User: The target is the epsilon subunit of F0F1 ATP synthase from a Hyphomicrobiales bacterium, and the binder is a nanobody.

Target sequence: MASFPFELVSPERLVVSEEADEVTVPGIEGEFTVLAGHAPFITVLRPGIVTARSGSNARRYYVRGGFAEVNPTGLTILADLALPVEELNDARFATEIAAAEHAISLAHDDESRAKAQQQLAWIKDLQALVVPHHVHASH

Starting nanobody: QVQLQESGGGLVQAGGSLRLSCVASGRILLSDYMVWFRQAPGKERKFVAAIRDTSTVYAESVKGRFTISRDNAKNTVHLQMNSLKPEDTAVYYCHSLDLETLKQYWGKGTQVTVSS

Where is the site?

Expert: It centers on target strands bearing hydrophobic Val9, Ile42, Phe67 and Leu78 and acidic Glu69, and extends to nearby loops and helices. Numbering is sequential along each chain, without an antibody scheme. All structures, and all judgments of whether binding rises, falls or holds, are computed rather than measured.

User: What does mutating the nanobody's leucine 99 to phenylalanine do?

Expert: It is predicted to be deleterious. This CDR3 leucine grazes target Thr76, and the ring only brushes that residue, Asn71 and Thr73. Distant hydrogen bonds to target His108, Ser112 and Lys115 also disappear.

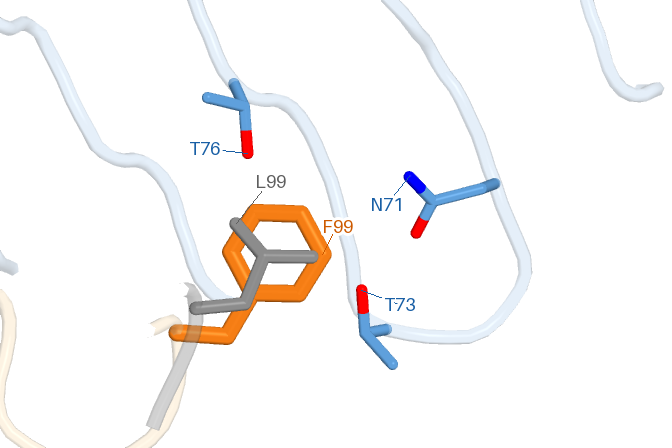
Leucine 99 to phenylalanine near target Asn71, Thr73 and Thr76, with the old side chain gray, the new orange and target residues blue. These views use one predicted model apiece and draw its polar contacts as dashes; the text follows the consensus of the predictions, so the two can differ.

User: What about tyrosine 33 to arginine, valine 35 to isoleucine and glutamine 104 to leucine?

Expert: They are predicted to destabilize the complex greatly, leaving no reliable pose. In the parent sequence, the best design so far, CDR1's Tyr33 lies against target Phe67, Glu69 and Thr76 and hydrogen-bonds to Glu69. Val35 meets target Leu78, and CDR3's Gln104 bonds to the target's Ser10 backbone, which a leucine side chain cannot do. Blame cannot be separated.

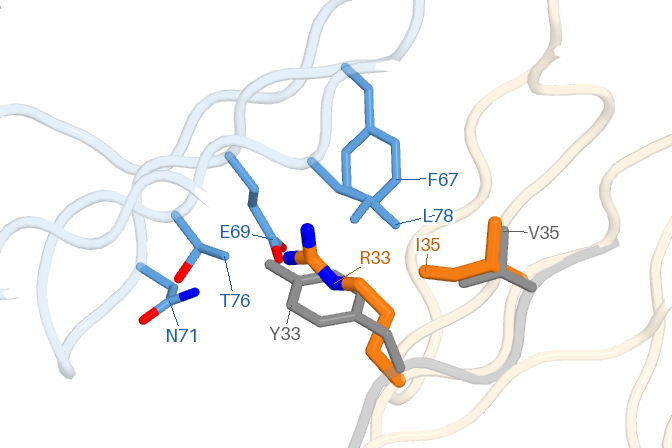
Tyrosine 33 to arginine and valine 35 to isoleucine, laid onto the parent's pose near target Phe67, Glu69 and Leu78.

User: And tyrosine 33 to asparagine, leucine 97 to phenylalanine and leucine 102 to tyrosine?

Expert: This design is predicted to be very harmful, and its placement is uncertain. Besides removing Tyr33's ring, it enlarges CDR3's Leu97, which rests on target Val9, and Leu102, which meets target Glu7 and Leu14.

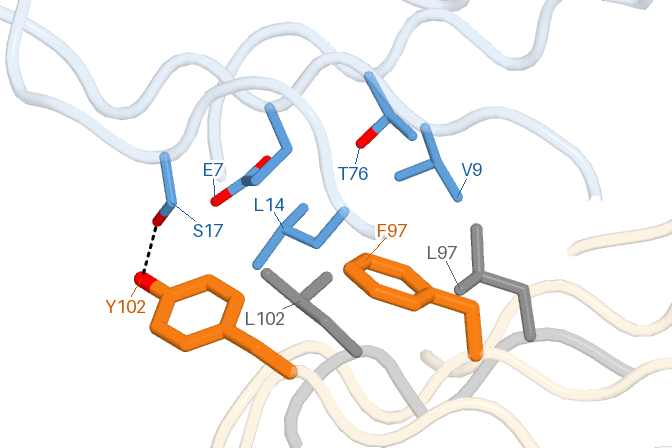
Leucine 102 to tyrosine and leucine 97 to phenylalanine near target Glu7, Val9 and Leu14.

User: Suppose tyrosine 33 to asparagine comes with leucine 97 to alanine?

Expert: The pair is predicted to be strongly deleterious, with no dependable pose. Both side chains shrink, probably leaving target Phe67 and Val9 less covered.

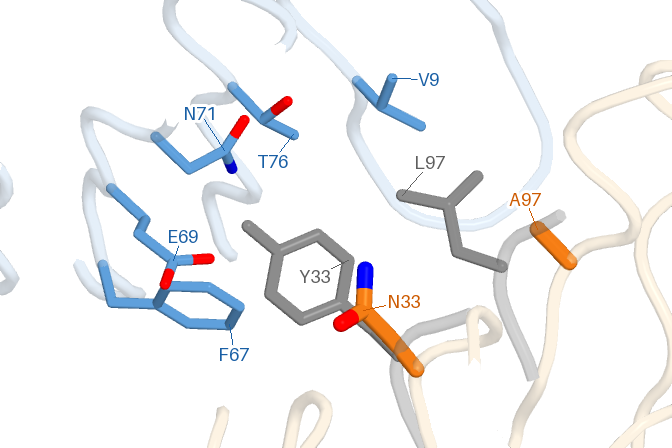
Tyrosine 33 to asparagine and leucine 97 to alanine, laid onto the parent's pose near target Val9, Phe67 and Glu69.

User: How about valine 57 to alanine, tyrosine 58 to proline and leucine 99 to phenylalanine?

Expert: These are predicted to be very harmful. In CDR2, Ala57 still meets target Ile42 and Phe67, and Pro58 grazes target Val44 as tyrosine does. Phe99 remains peripheral. Such similar contacts explain little, though proline may strain the backbone.

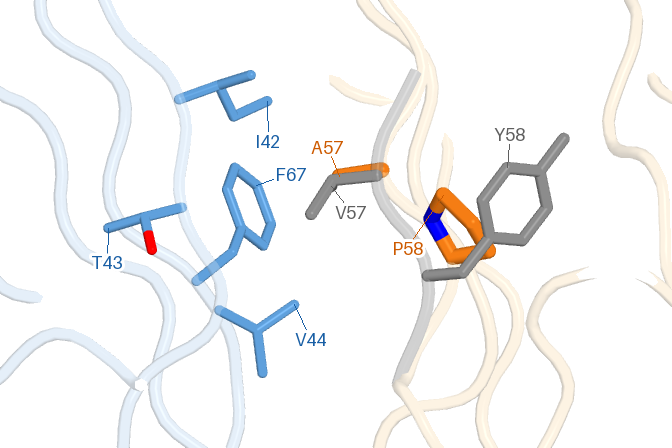
Valine 57 to alanine and tyrosine 58 to proline near target Ile42, Val44 and Phe67.

User: What follows from arginine 52 to methionine, leucine 97 to aspartate and leucine 102 to alanine?

Expert: The complex is predicted to be greatly destabilized, with no trustworthy pose. Methionine cannot keep CDR2's salt bridge from Arg52 to target Glu69, aspartate would put charge beside target Val9, and alanine offers target Leu14 less surface. Any could contribute.

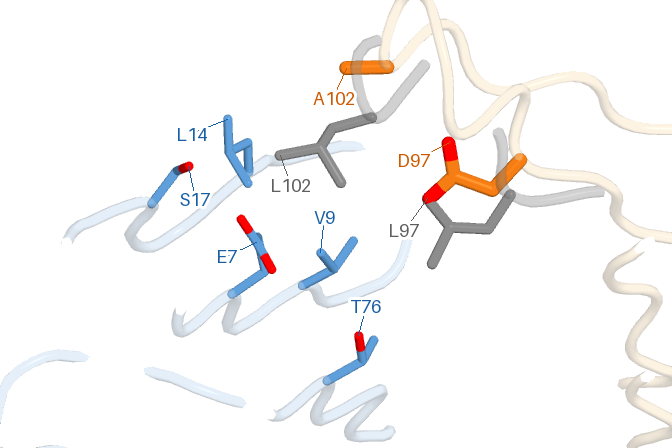
Leucine 102 to alanine and leucine 97 to aspartate, laid onto the parent's pose near target Glu7, Val9 and Leu14.

User: And valine 35 to serine, arginine 52 to lysine and histidine 95 to isoleucine?

Expert: They are predicted to be highly deleterious, without a settled pose. Lysine keeps the charge that suits target Glu69 but changes the geometry. Serine is a polar replacement beside target Leu78, which CDR3's His95 only skims in the parent sequence.

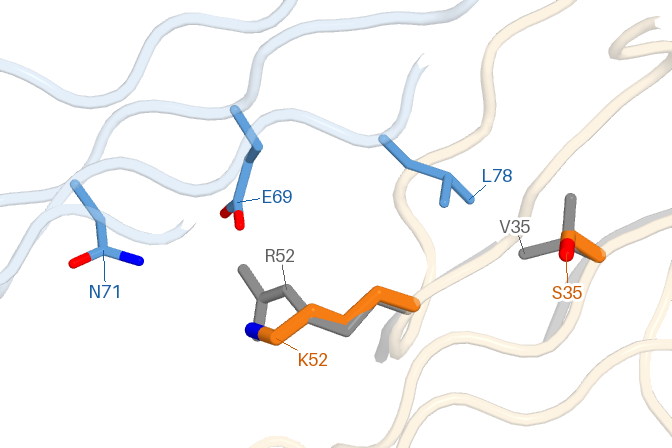
Arginine 52 to lysine and valine 35 to serine near target Glu69, Asn71 and Leu78.

User: What of tyrosine 33 to glutamine with leucine 97 to tryptophan?

Expert: This is also predicted to be very harmful, and no pose is convincing. Glutamine has no ring to lay against target Phe67, while tryptophan may crowd target Val9.

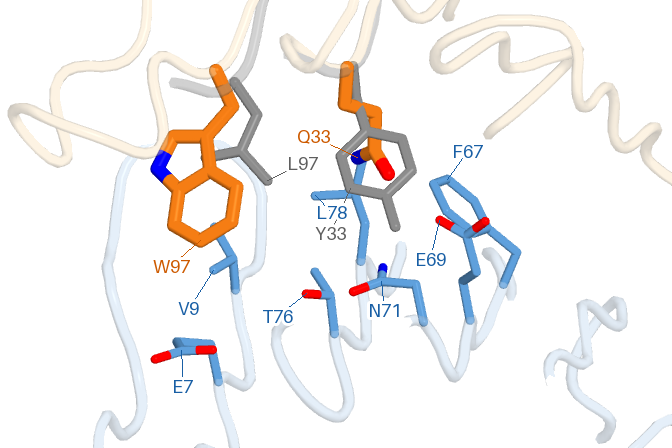
Tyrosine 33 to glutamine and leucine 97 to tryptophan, laid onto the parent's pose near target Val9, Phe67 and Glu69.

User: And leucine 97 to isoleucine alone?

Expert: It is predicted to destabilize the complex severely, leaving the pose unresolved. These residues match in size and hydrophobicity, so leucine's shape probably matters against target Val9.

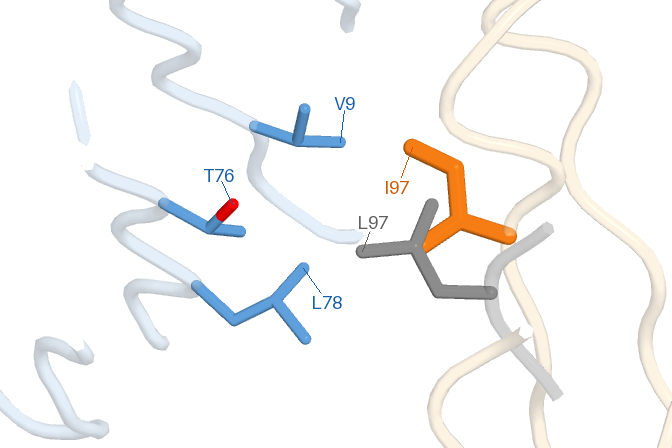
Leucine 97 to isoleucine near target Val9, Thr76 and Leu78.

User: What about leucine 29 to serine with lysine 103 to arginine?

Expert: The pair is predicted to be beneficial and enters the parent sequence. Neither position, in CDR1 and CDR3 respectively, steadily touches the target before or after. Framework Pro86 leaves target His108, and Glu87 loses its bond to target Ser112, so contacts do not explain the gain.

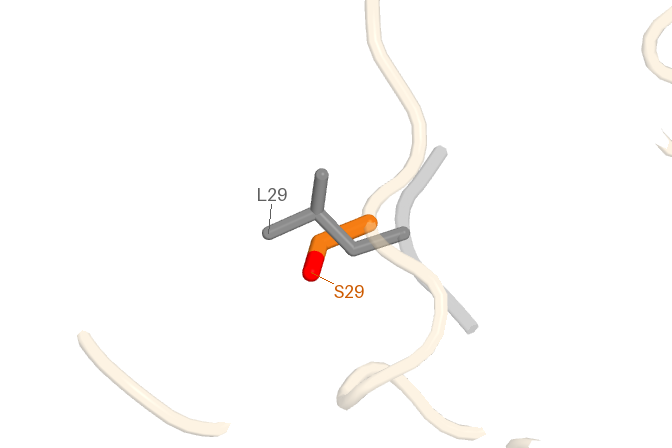
Leucine 29 to serine, with no target residue close enough to draw.

User: And valine 35 to aspartate?

Expert: That mutation is predicted to be strongly deleterious. Valine sits against target Leu78, whereas aspartate hardly reaches it. Charge is probably costly on this hydrophobic patch.

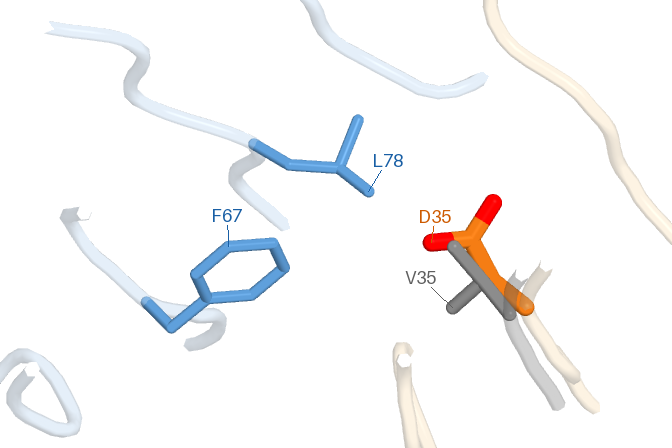
Valine 35 to aspartate near target Phe67 and Leu78.

User: How do tyrosine 33 to tryptophan and alanine 59 to valine fare?

Expert: They are predicted to be harmful. Tryptophan keeps target Phe67 and the bond to Glu69 but trades Thr76 for Ile42. CDR2's position 59 skims target Val44 either way, and framework Glu60 leaves target Ile28. The larger ring may shift the fit.

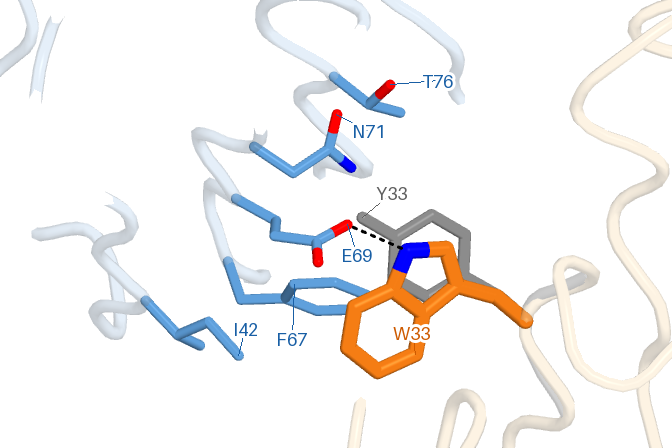
Tyrosine 33 to tryptophan near target Ile42, Phe67, Glu69 and Thr76.

User: What does threonine 56 to isoleucine do?

Expert: It is predicted to stabilize the complex and joins the parent sequence. Both side chains at this CDR2 position only graze target Ile42. Greater hydrophobicity might suit that neighbor, but no new contact accounts for the gain.

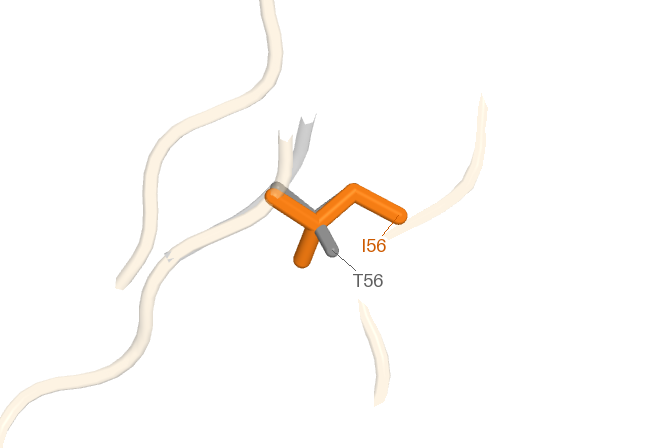
Threonine 56 to isoleucine, with no target residue close enough to draw.

User: And histidine 95 to tryptophan?

Expert: It is predicted to be very harmful. Where histidine skims target Leu78, tryptophan presses against Leu78, Val9 and Pro11. However, the binder's Leu102 loses target Leu14, and Gln104 loses target Val9 and the Ser10 backbone. The added bulk seems to displace its neighbors.

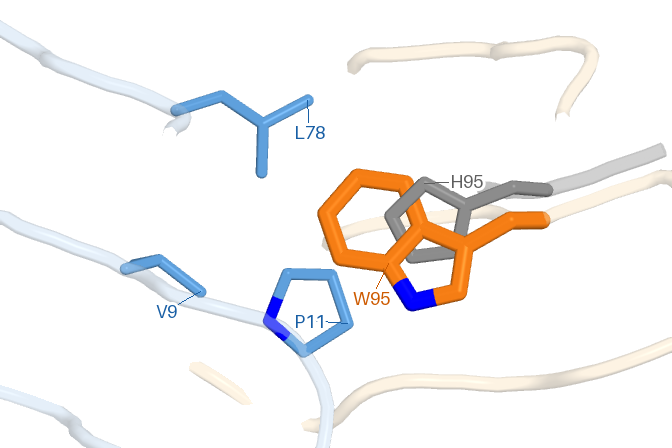
Histidine 95 to tryptophan near target Val9, Pro11 and Leu78.

User: What about tyrosine 33 to phenylalanine, valine 57 to histidine and leucine 102 to tyrosine?

Expert: They are predicted to be highly deleterious, and the nanobody docks differently. Phe33 meets target Gly66 and Phe67 but lacks the hydroxyl for Glu69. His57 moves to target Val9, Ser10 and Pro11, and Tyr102 to target Ile28 and Val44. No single cause is isolated.

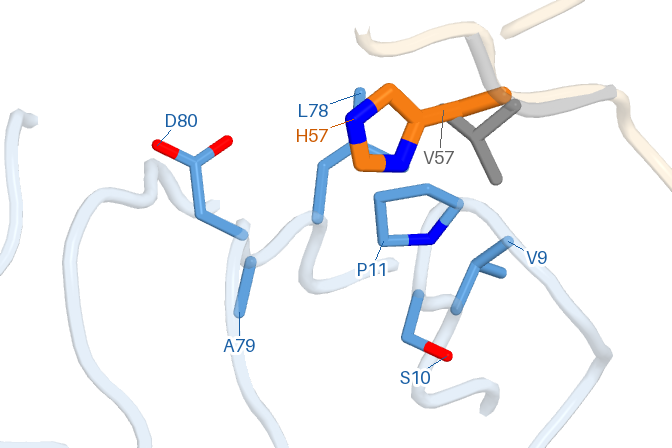
Valine 57 to histidine near target Val9, Ser10 and Pro11, with the parent laid onto the new pose.

User: And tyrosine 33 to histidine with histidine 95 to tyrosine?

Expert: Together they are predicted to destabilize the complex greatly. His33 retains target Phe67, Thr76 and the bond to Glu69, though it packs less against Glu69. Tyr95 engages target Leu78 more closely. Bulk at 95 may again be costly, but contacts leave this unclear.

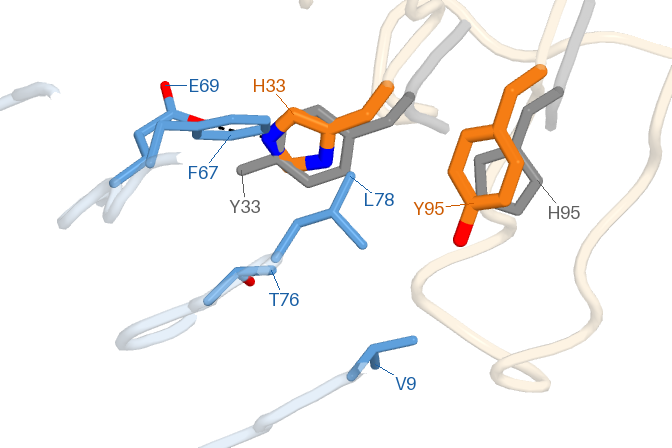
Tyrosine 33 to histidine and histidine 95 to tyrosine near target Phe67, Glu69 and Leu78.

User: What about serine 55 to asparagine, valine 57 to alanine and glutamate 100 to arginine?

Expert: This design is predicted to be helpful and becomes the parent sequence. In CDR2, Asn55 keeps serine's hydrogen bond to target Glu69 and adds contact with Ile42, while Ala57 keeps Ile42 but releases Phe67. CDR3's position 100 has no steady contact either way. The binder's Tyr33 gains a bond to target Asn71, and Leu99 settles against target Asn71 and Thr73. Credit belongs to the combination.

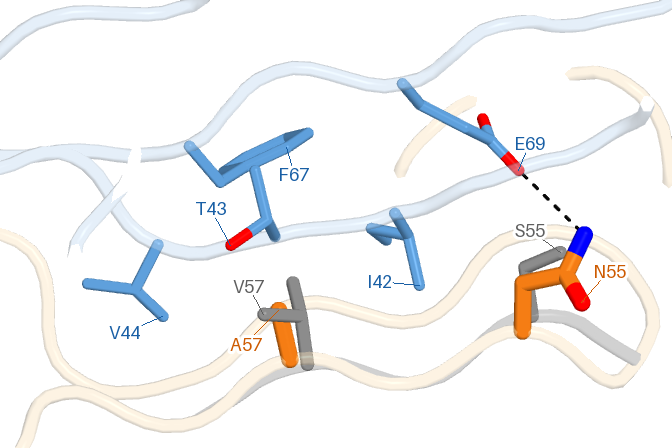
Valine 57 to alanine and serine 55 to asparagine near target Ile42, Phe67 and Glu69.

User: And valine 35 to leucine with leucine 97 to isoleucine?

Expert: The pair is predicted to be strongly deleterious. Leu35 adds target Phe67 to its Leu78 contact, but Ile97 shifts from target Val9 to Leu78. The newly gained contacts of Tyr33 and Leu99 vanish, again suggesting that shape matters here.

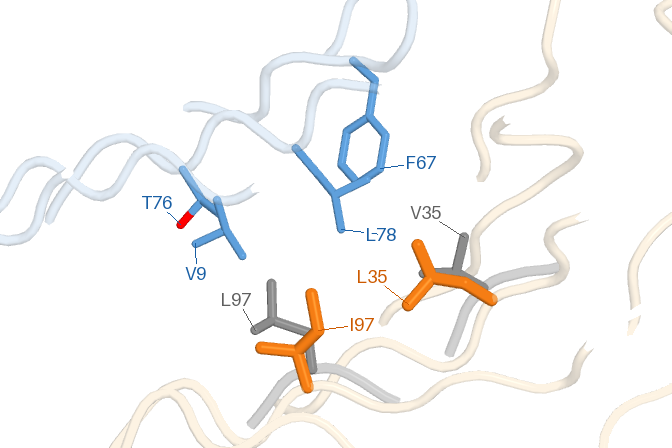
Valine 35 to leucine and leucine 97 to isoleucine near target Val9, Phe67 and Leu78.

User: Which design is best overall?

Expert: The one carrying Ser29, Asn55, Ile56, Ala57, Arg100 and Arg103. It is predicted to be greatly stabilized relative to the start, with a confidently modelled interface.

Final sequence: QVQLQESGGGLVQAGGSLRLSCVASGRISLSDYMVWFRQAPGKERKFVAAIRDTNIAYAESVKGRFTISRDNAKNTVHLQMNSLKPEDTAVYYCHSLDLRTLRQYWGKGTQVTVSS

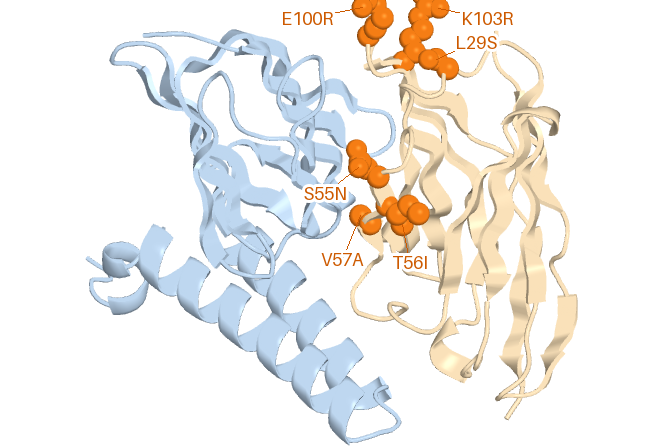
The final complex, with the target pale blue, the binder pale orange and side chains differing from the start as orange spheres.

User: What does this target want from a binder?

Expert: The predictions favor closely fitted hydrophobic side chains on the strands: the binder's Leu97 on target Val9, Val35 on target Leu78 and Leu102 on target Leu14. Framework Phe37 and Trp106 cover target Pro11, and Phe47 covers target Phe67, though these go unmutated.

Around target Glu69, they favor hydrogen-bond donors and positive charge: Tyr33, Arg52 and Asn55. Every design replacing Tyr33 or Arg52 fares worse, although always alongside other mutations. Gln104 bonds to the backbone around target Ser10, and framework Glu44, Glu60 and Lys85 pair with target Arg64, Lys115 and Asp109.

They disfavor charge at 35, large rings at 95 and 99, and even isoleucine at 97. The predicted gains come from CDR2 positions 55 to 57 and residues outside steady contact, with the hydrophobic center left intact.